User: The target is an AB hydrolase-1 domain-containing protein from Actinomycetes: MPYTRVDDVSIYFETEGNPADPAIVLISGGGAQLISWDDRLVELLVAEGFHVVRMDNRDTGLSQRFGGDEEIDGGYDLSDMADDVVRVLDELDITAAHLVGHSMGGMMAQTAAIEHPERVLSLGADAPAQHVPR

The starting design is an 80-residue minibinder: SPPVSPEERAENHRMLMALAARAIELLEEYERTGDEEVAHGFFGLVNAARLIARSVGEPEMLREFDELARKMREAERAFQ

The predicted pose of the binder on its target:
């Protein structure tokens, strides 16, 4: 099943390409599902020998919802969302990956690199001049 | 890996050119529609392309993607 299980946190993910190839994780911005990634990008990355991983962020798409208490944000922060990236890597048995994100997805990638540097090979994030509203 | 053959360099450049062509298509689509999902897809693609351009040592392509990103942000402001 393309879901994480660790800590009873269920994050949905899809993969394309050869699992033996270097991994690249595409991390969506706030409210965007993994299907919002451009298919041509995924096609080109696979053709160039990347193992492409896309994930639905918590509260989004097919991933677990955390709005069960009175907290507007569901009681979690960017550090928790960066941990979700690591959960996906663990589920796929990927030691380290390239992380690519835009807006909040870029912030998640940066947070993962700071808190889990051994799991992150490199970052692809836009300049911090653009924000996605929360 | 550290060694990059001339064949590998040409392949990397072709990939980056294909990504640039796709980014231009998305920019043009955004200019027609103002569709924020198109802009989101554009920035994700450009960020992936910039990661690759840095990784393979293609600073001219990196500047190309920086310029495309600037053009998209200008287009976003025009749509408000």
């Amino acid at each position: 099943m393309p879901y994480t299980r660790v800590d009873d946190v269920s994050i949905y993910f899809e993969t394309e390409g050869n699992p033996a190839d270097p991994a690249i994780v595409l991390i969506s911005g706030g409210g965007a599902q993994l299907i919002s990634w451009d298919d041509r990008l995924v096609e080109l990355l696979v053709a160039e020998g990347f193992h492409v991983v896309r994930m639905d962020n918590r509260d989004t798409g097919l991933s677990q919802r955390f709005g069960g208490d009175e907290e507007i944000d569901g009681g979690y922060d960017l550090s928790d969302m960066a941990d979700d990236v690591v959960r996906v890597l663990d589920e796929l048995d990927i030691t380290a990956a390239h992380l690519v994100g835009h807006s909040m997805g870029g912030m998640m990638a940066q947070t993962a690199a700071i808190e889990h540097p051994e799991r992150v090979l490199s970052l692809g994030a836009d300049a911090p001049a653009q924000h996605v509203p929360r | 890996s550290p060694p990059v053959s001339p064949e590998e360099r040409a392949e990397n450049h072709r990939m980056l050119m294909a990504l640039a062509a796709r980014a231009i298509e998305l920019l043009e689509e955004y200019e027609r529609t103002g569709d924020e999902e198109v802009a989101h897809g554009f920035f994700g693609l450009v960020n992936a392309a910039r990661l690759i351009a840095r990784s393979v040592g293609e600073p001219e392509m990196l500047r190309e993607f920086d310029e495309l990103a600037r053009k998209m942000r200008e287009a976003e402001r025009a749509f408000q």

How does it sit?

Expert: The structures and binding changes here are all computational predictions, not observations. The binder's first helix lies along a target helix, with Met15, Ala18 and Leu19 covering a patch formed by target Leu41, Leu44 and Leu45. Its second helix reaches the target's strand at His98 to His102 and the loop around Gly124. Each substitution is made in the binder and compared with the incumbent, the best design so far.

User: The first trial combines Glu11Arg and Gly57Arg. Glu11 sits near the like-charged target Glu48, while Gly57, in a loop, has no lasting contact. What happens?

Expert: Predicted binding is much weaker. The binder adopts a different pose, with Arg11 against target Pro22, Glu48 and Phe50, and Arg57 making no stable contact. Neither substitution can be blamed separately.

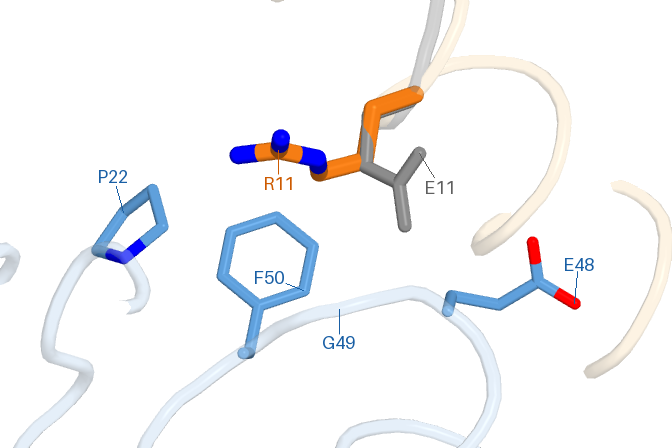
Glu11Arg near target Pro22, Glu48 and Phe50, with the old binder overlaid on the new pose (old side chain gray, new orange, target residues blue). Here and below, any dashes link polar atoms that lie close in one sampled model; the description keeps to bonds found in a majority of the models.

User: What about Glu11Arg alone, reversing that charge beside target Glu48?

Expert: It is predicted to be strongly deleterious, and the model cannot place the binder reliably. Removing a repulsion sounds favorable, so the contacts leave this unexplained.

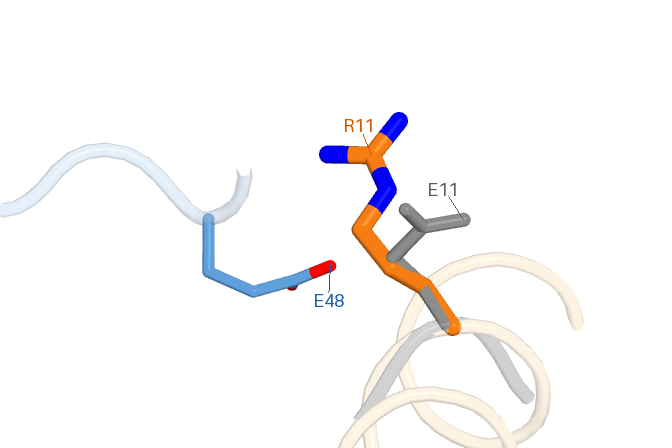
Glu11Arg beside target Glu48, overlaid on the earlier pose.

User: Binder Leu51 rests against target His98, Ser122, Leu123 and Gly124. How does Leu51Ala fare?

Expert: Predicted binding is far weaker, with no dependable pose. Alanine is probably too short to fill the space leucine occupies.

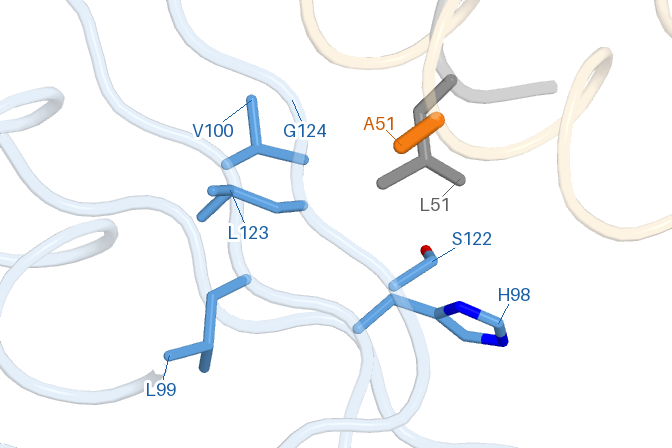
Leu51Ala with target His98 to Val100 and Ser122 to Gly124.

User: Next come Asn12Arg and Gly57Arg together. Asn12 only grazes target Glu48, and Gly57 has no regular partner.

Expert: Predicted binding is much stronger, and this becomes the incumbent, carrying both substitutions. Arg12 forms a salt bridge with target Glu48, hydrogen bonds to its backbone and lies against target Phe50. Arg57 makes no lasting contact, so Arg12 is the likelier contributor, though this trial does not separate them.

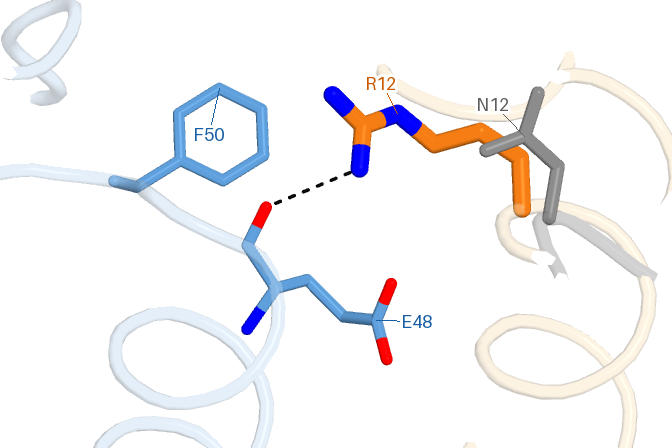
Asn12Arg with target Glu48 and Phe50.

User: And Leu51Ala on this incumbent, where the leucine still meets target His98 and Ser122 to Gly124?

Expert: The substitution is predicted to be deleterious. Ala51 makes just a backbone hydrogen bond to target Ser122. Binder Met15 gains target Phe50, but Ala18 leaves target Leu44, Leu19 leaves target Leu41, and Arg22 loses its salt bridge to target Asp38. Leu51 seems to help seat both helices.

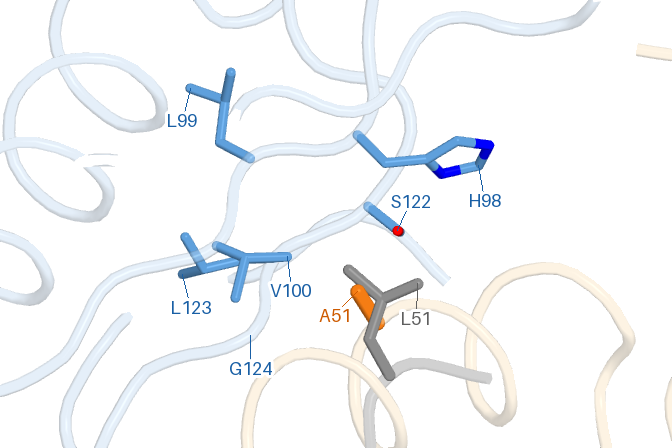
Leu51Ala among target His98, Ser122, Leu123 and Gly124.

User: Ala18 touches target Leu44, and Phe43 leans on target His102. What do Ala18Lys and Phe43Trp do together?

Expert: Predicted binding is far weaker, and no trustworthy pose emerges. Lysine might be repelled by target Arg40, or tryptophan might crowd His102; either could be responsible.

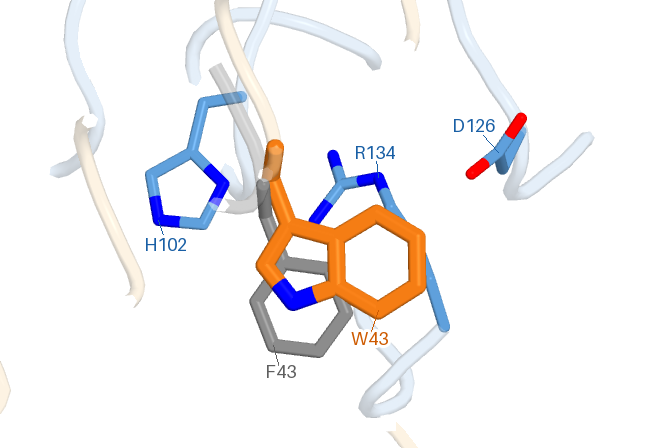
Phe43Trp near target His102, Asp126 and Arg134.

User: Consider Ala18Trp with Leu19Phe. Both original residues contact target Leu44, and Leu19 also reaches target Leu41.

Expert: The pair is predicted to be highly deleterious. Trp18 lies against target Arg40 and Leu44, and Phe19 keeps the leucine's partners. However, binder Arg22, Leu45 and Leu51 lose their packing with target Arg40, Leu41 and Ser122, respectively. The combined bulk may prop the helices away from the surface.

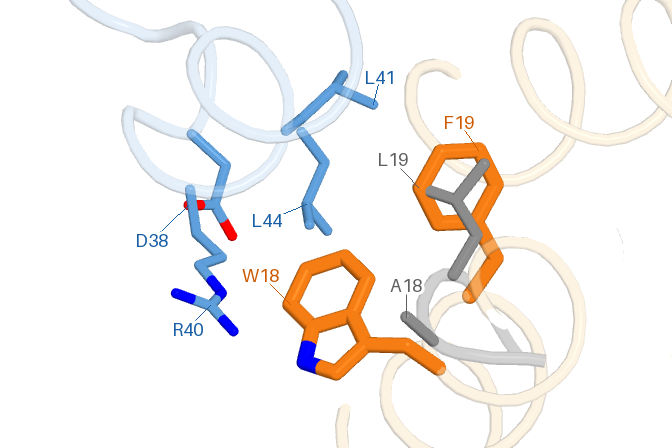
Ala18Trp and Leu19Phe with target Asp38, Arg40, Leu41 and Leu44.

User: Glu37, on the binder's second helix, just brushes target Ser36. What about Glu37Arg?

Expert: It is predicted to be roughly neutral, so the incumbent stays. Arg37 finds no consistent partner, suggesting that charge matters little at this peripheral position.

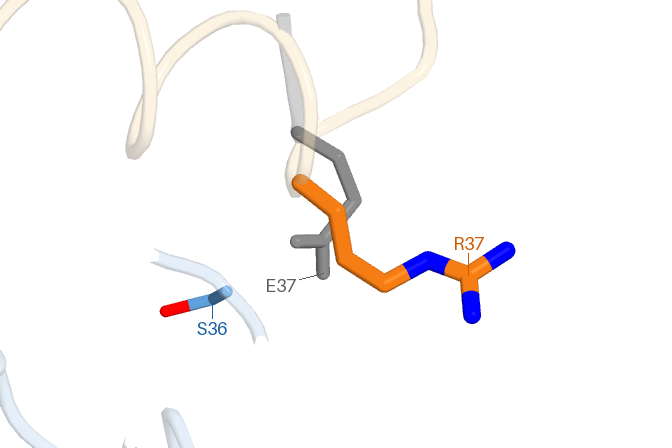
Glu37Arg near target Ser36.

User: The next trial pairs Arg12Asn with Ala39Leu. Arg12 engages target Glu48 and Phe50, while Ala39 has no stable contact.

Expert: Predicted binding is much weaker. Neither new residue holds on to the target, and binder Met15, Leu19 and Asn47 lose contacts with target Leu45, Leu41 and Asp126, respectively. Losing the arginine is the likely cause, although Leu39 could contribute.

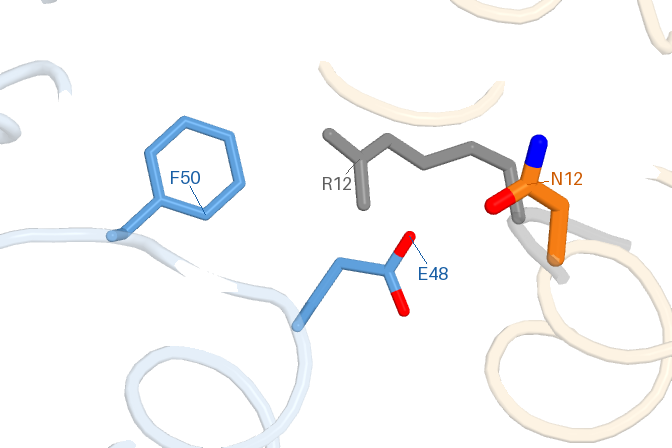
Arg12Asn beside target Glu48 and Phe50.

User: Binder Arg22 forms a salt bridge with target Asp38 and lies alongside target Arg40. How does Arg22Gln do?

Expert: The model cannot settle on a pose, and predicted binding is far weaker. Glutamine is shorter and uncharged, so it presumably cannot replace the pairing with Asp38.

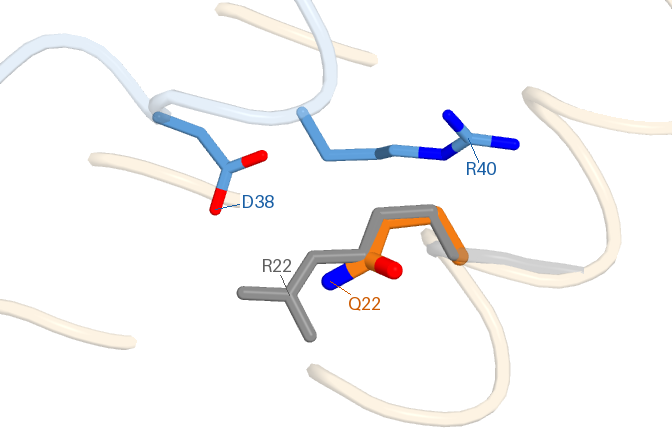
Arg22Gln with target Asp38 and Arg40, overlaid on the earlier pose.

User: What of Arg12Phe plus Ala48Met? Arg12 contacts target Glu48 and Phe50, and binder Ala48 nestles against target Leu41 and Val100.

Expert: This combination is predicted to be strongly deleterious, leaving the placement uncertain. Phenylalanine cannot form a salt bridge, and methionine may overfill the alanine's niche, but their effects cannot be separated.

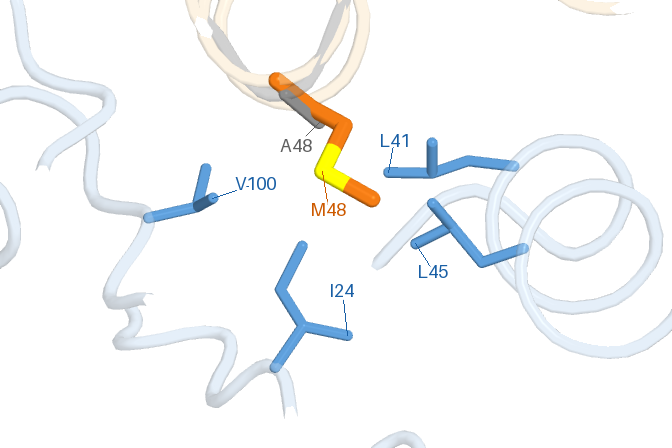
Ala48Met among target Ile24, Leu41, Leu45 and Val100, overlaid on the earlier pose.

User: Ala18 has target Leu44 as its partner. What does Ala18Glu do?

Expert: Predicted binding is stronger, and Glu18 joins the incumbent. It keeps the Leu44 contact and adds a salt bridge with target Arg40. Glutamate probably suits this border of the hydrophobic patch because its methylenes can cover the leucine while its carboxylate reaches the arginine.

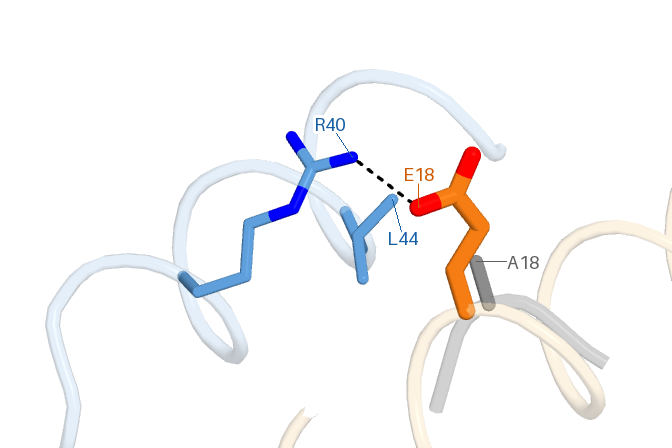
Ala18Glu with target Arg40 and Leu44.

User: Next is Leu19Tyr, where the leucine sits against target Leu41 and Leu44.

Expert: It is predicted to be highly deleterious, with no reliable pose. A rigid ring with a polar hydroxyl probably fits poorly among these leucines. That agrees with the Phe19 variant, although it also carried Trp18.

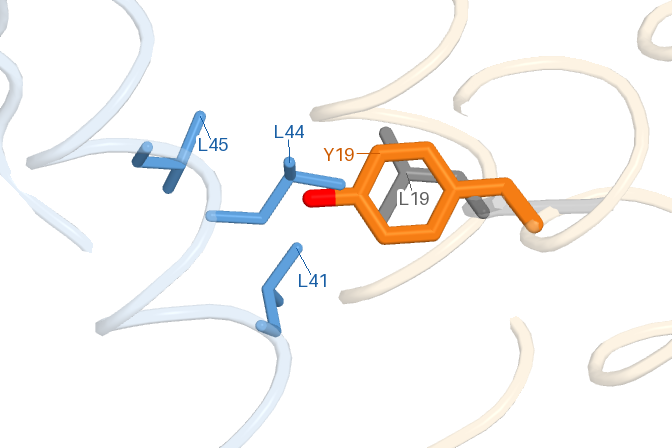
Leu19Tyr with target Leu41, Leu44 and Leu45.

User: Glu18 now pairs with target Arg40 and touches target Leu44. How about Glu18Tyr?

Expert: Predicted binding is much weaker. Tyr18 retains the Leu44 contact but loses the salt bridge. Since alanine also lacks that bridge and was tolerated, the ring's bulk may add to the cost.

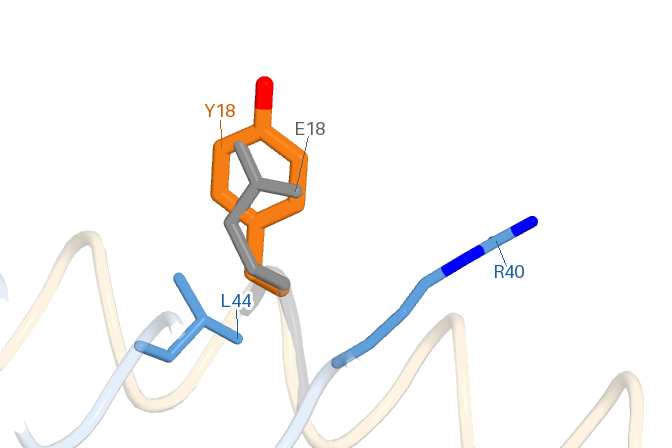
Glu18Tyr beside target Arg40 and Leu44.

User: Binder Arg50 makes only glancing contact with target Ala125 and Ala127. What happens with Arg50Gln?

Expert: That substitution is predicted to be deleterious. Gln50 has no persistent partner, and so small a contact change explains little. Longer-range attraction between the arginine and target Asp126 is one possibility.

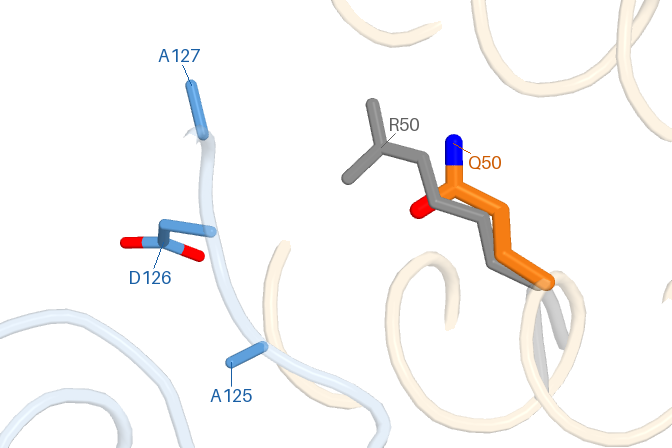
Arg50Gln near target Ala125, Asp126 and Ala127.

User: Glu11 still sits near target Glu48. How does Glu11Arg fare on the present incumbent?

Expert: Here predicted binding is stronger, and Arg11 is carried forward. It lies against target Glu48 and forms a salt bridge with it. Binder Arg12 also gains packing there, although binder Glu8 now approaches that like charge. The same substitution was predicted to be strongly deleterious in the starting design, so context matters: perhaps Arg12 and Glu18 now hold the helix where Arg11 can pair usefully.

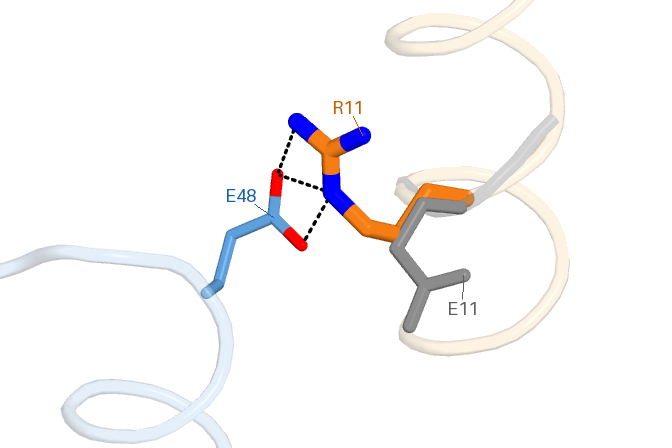
Glu11Arg with target Glu48.

User: Binder Asn47 hydrogen bonds to target Asp126 and the Gly101 backbone, and touches target Gly124 and Ala125. What about Asn47Trp?

Expert: Predicted binding is weaker. Trp47 hydrogen bonds to target His102 and Asp126 and spreads over the neighboring loop, but the Gly101 bond disappears. Binder Arg11 and Arg12 also lose packing with target Glu48 and Phe50, respectively. The large ring may shift the whole binder, outweighing its local gains.

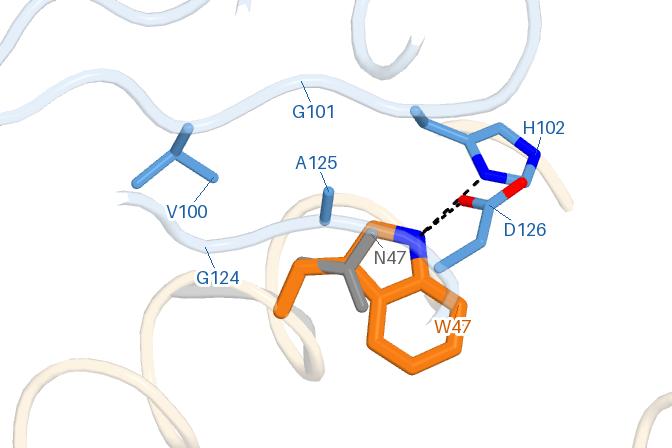
Asn47Trp with target Gly101, His102 and Gly124 to Asp126.

User: Arg12 has its salt bridge to target Glu48 and rests on target Phe50. What does Arg12Asn do by itself?

Expert: It is predicted to be strongly deleterious. Asn12 scarcely reaches Glu48, and binder Arg11 loses its packing there too. This isolates the value of Arg12, whose length and charge apparently anchor this end of the helix.

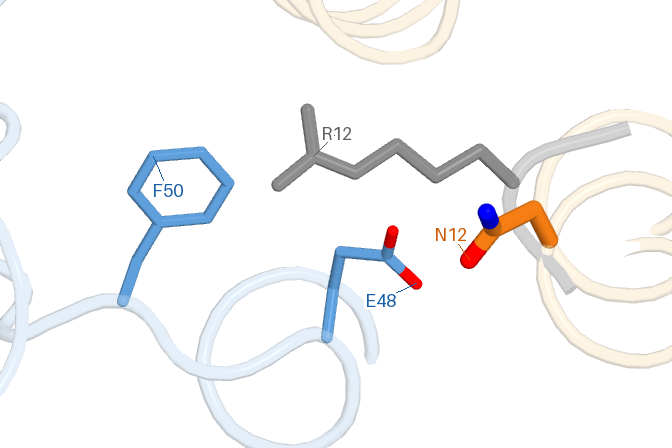
Arg12Asn near target Glu48 and Phe50.

User: And Leu51Ala in this background, where the leucine contacts target Ser122, Leu123 and Gly124?

Expert: Predicted binding is far weaker. Ala51 offers only a backbone hydrogen bond to target Ser122, while binder Glu18 loses its salt bridge to target Arg40 and Leu19 slips off target Leu41. The added charge pairs seem unable to compensate for the missing leucine.

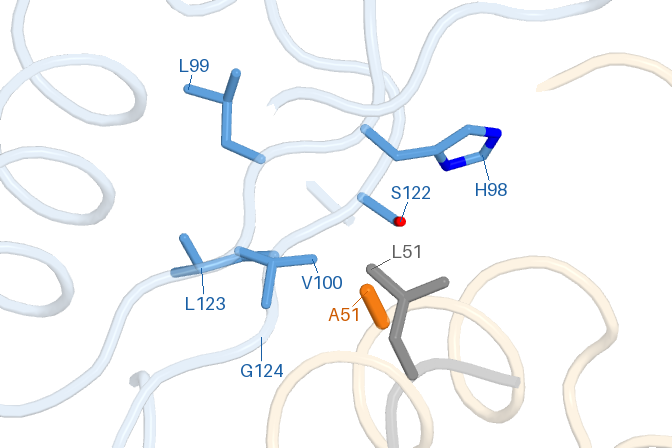
Leu51Ala beside target Val100 and Ser122 to Gly124.

User: Which design is best overall?

Expert: It carries Glu11Arg, Asn12Arg, Ala18Glu and Gly57Arg: SPPVSPEERARRHRMLMELAARAIELLEEYERTGDEEVAHGFFGLVNAARLIARSVREPEMLREFDELARKMREAERAFQ

Its predicted binding is much stronger than the starting design's, and the interface is modelled with confidence. Arg57 has no demonstrated role of its own.

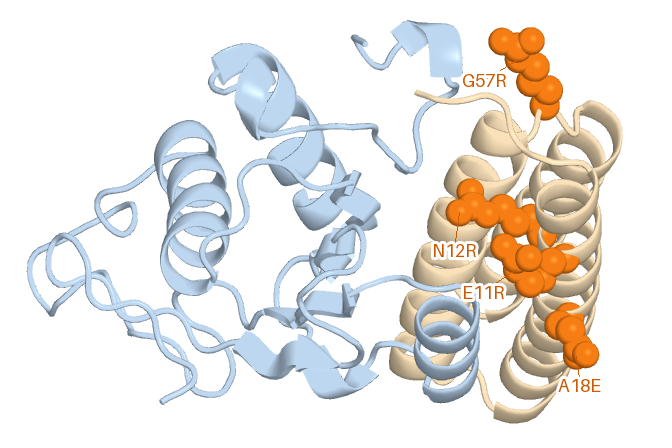
The final complex, with the target pale blue, the binder pale orange and side chains that differ from the start as orange spheres.

User: So what does this target want from a binder?

Expert: The predictions favor a snug hydrophobic center bordered by complementary charges. On the binder's first helix, Met15 and Leu19 cover the target's leucine patch. Around them, Arg12 pairs with target Glu48, Glu18 with target Arg40, and Arg22 with target Asp38. Arg11 is favored only in the background that already has Arg12, Glu18 and Arg57.

On the second helix, the predictions favor Leu51 against target Ser122 to Gly124, the compact, polar Asn47 for target Gly101 and Asp126, and arginine over glutamine at position 50. Binder His40, Phe43, Leu45, Ala48, Ile52 and Arg54 also line the interface, though none was varied alone.

The changes to avoid are shrinking binder Leu51, removing the charge at positions 12 or 22, and placing large aromatic rings at 18, 19 or 47, where extra bulk appears to cost more than it gains.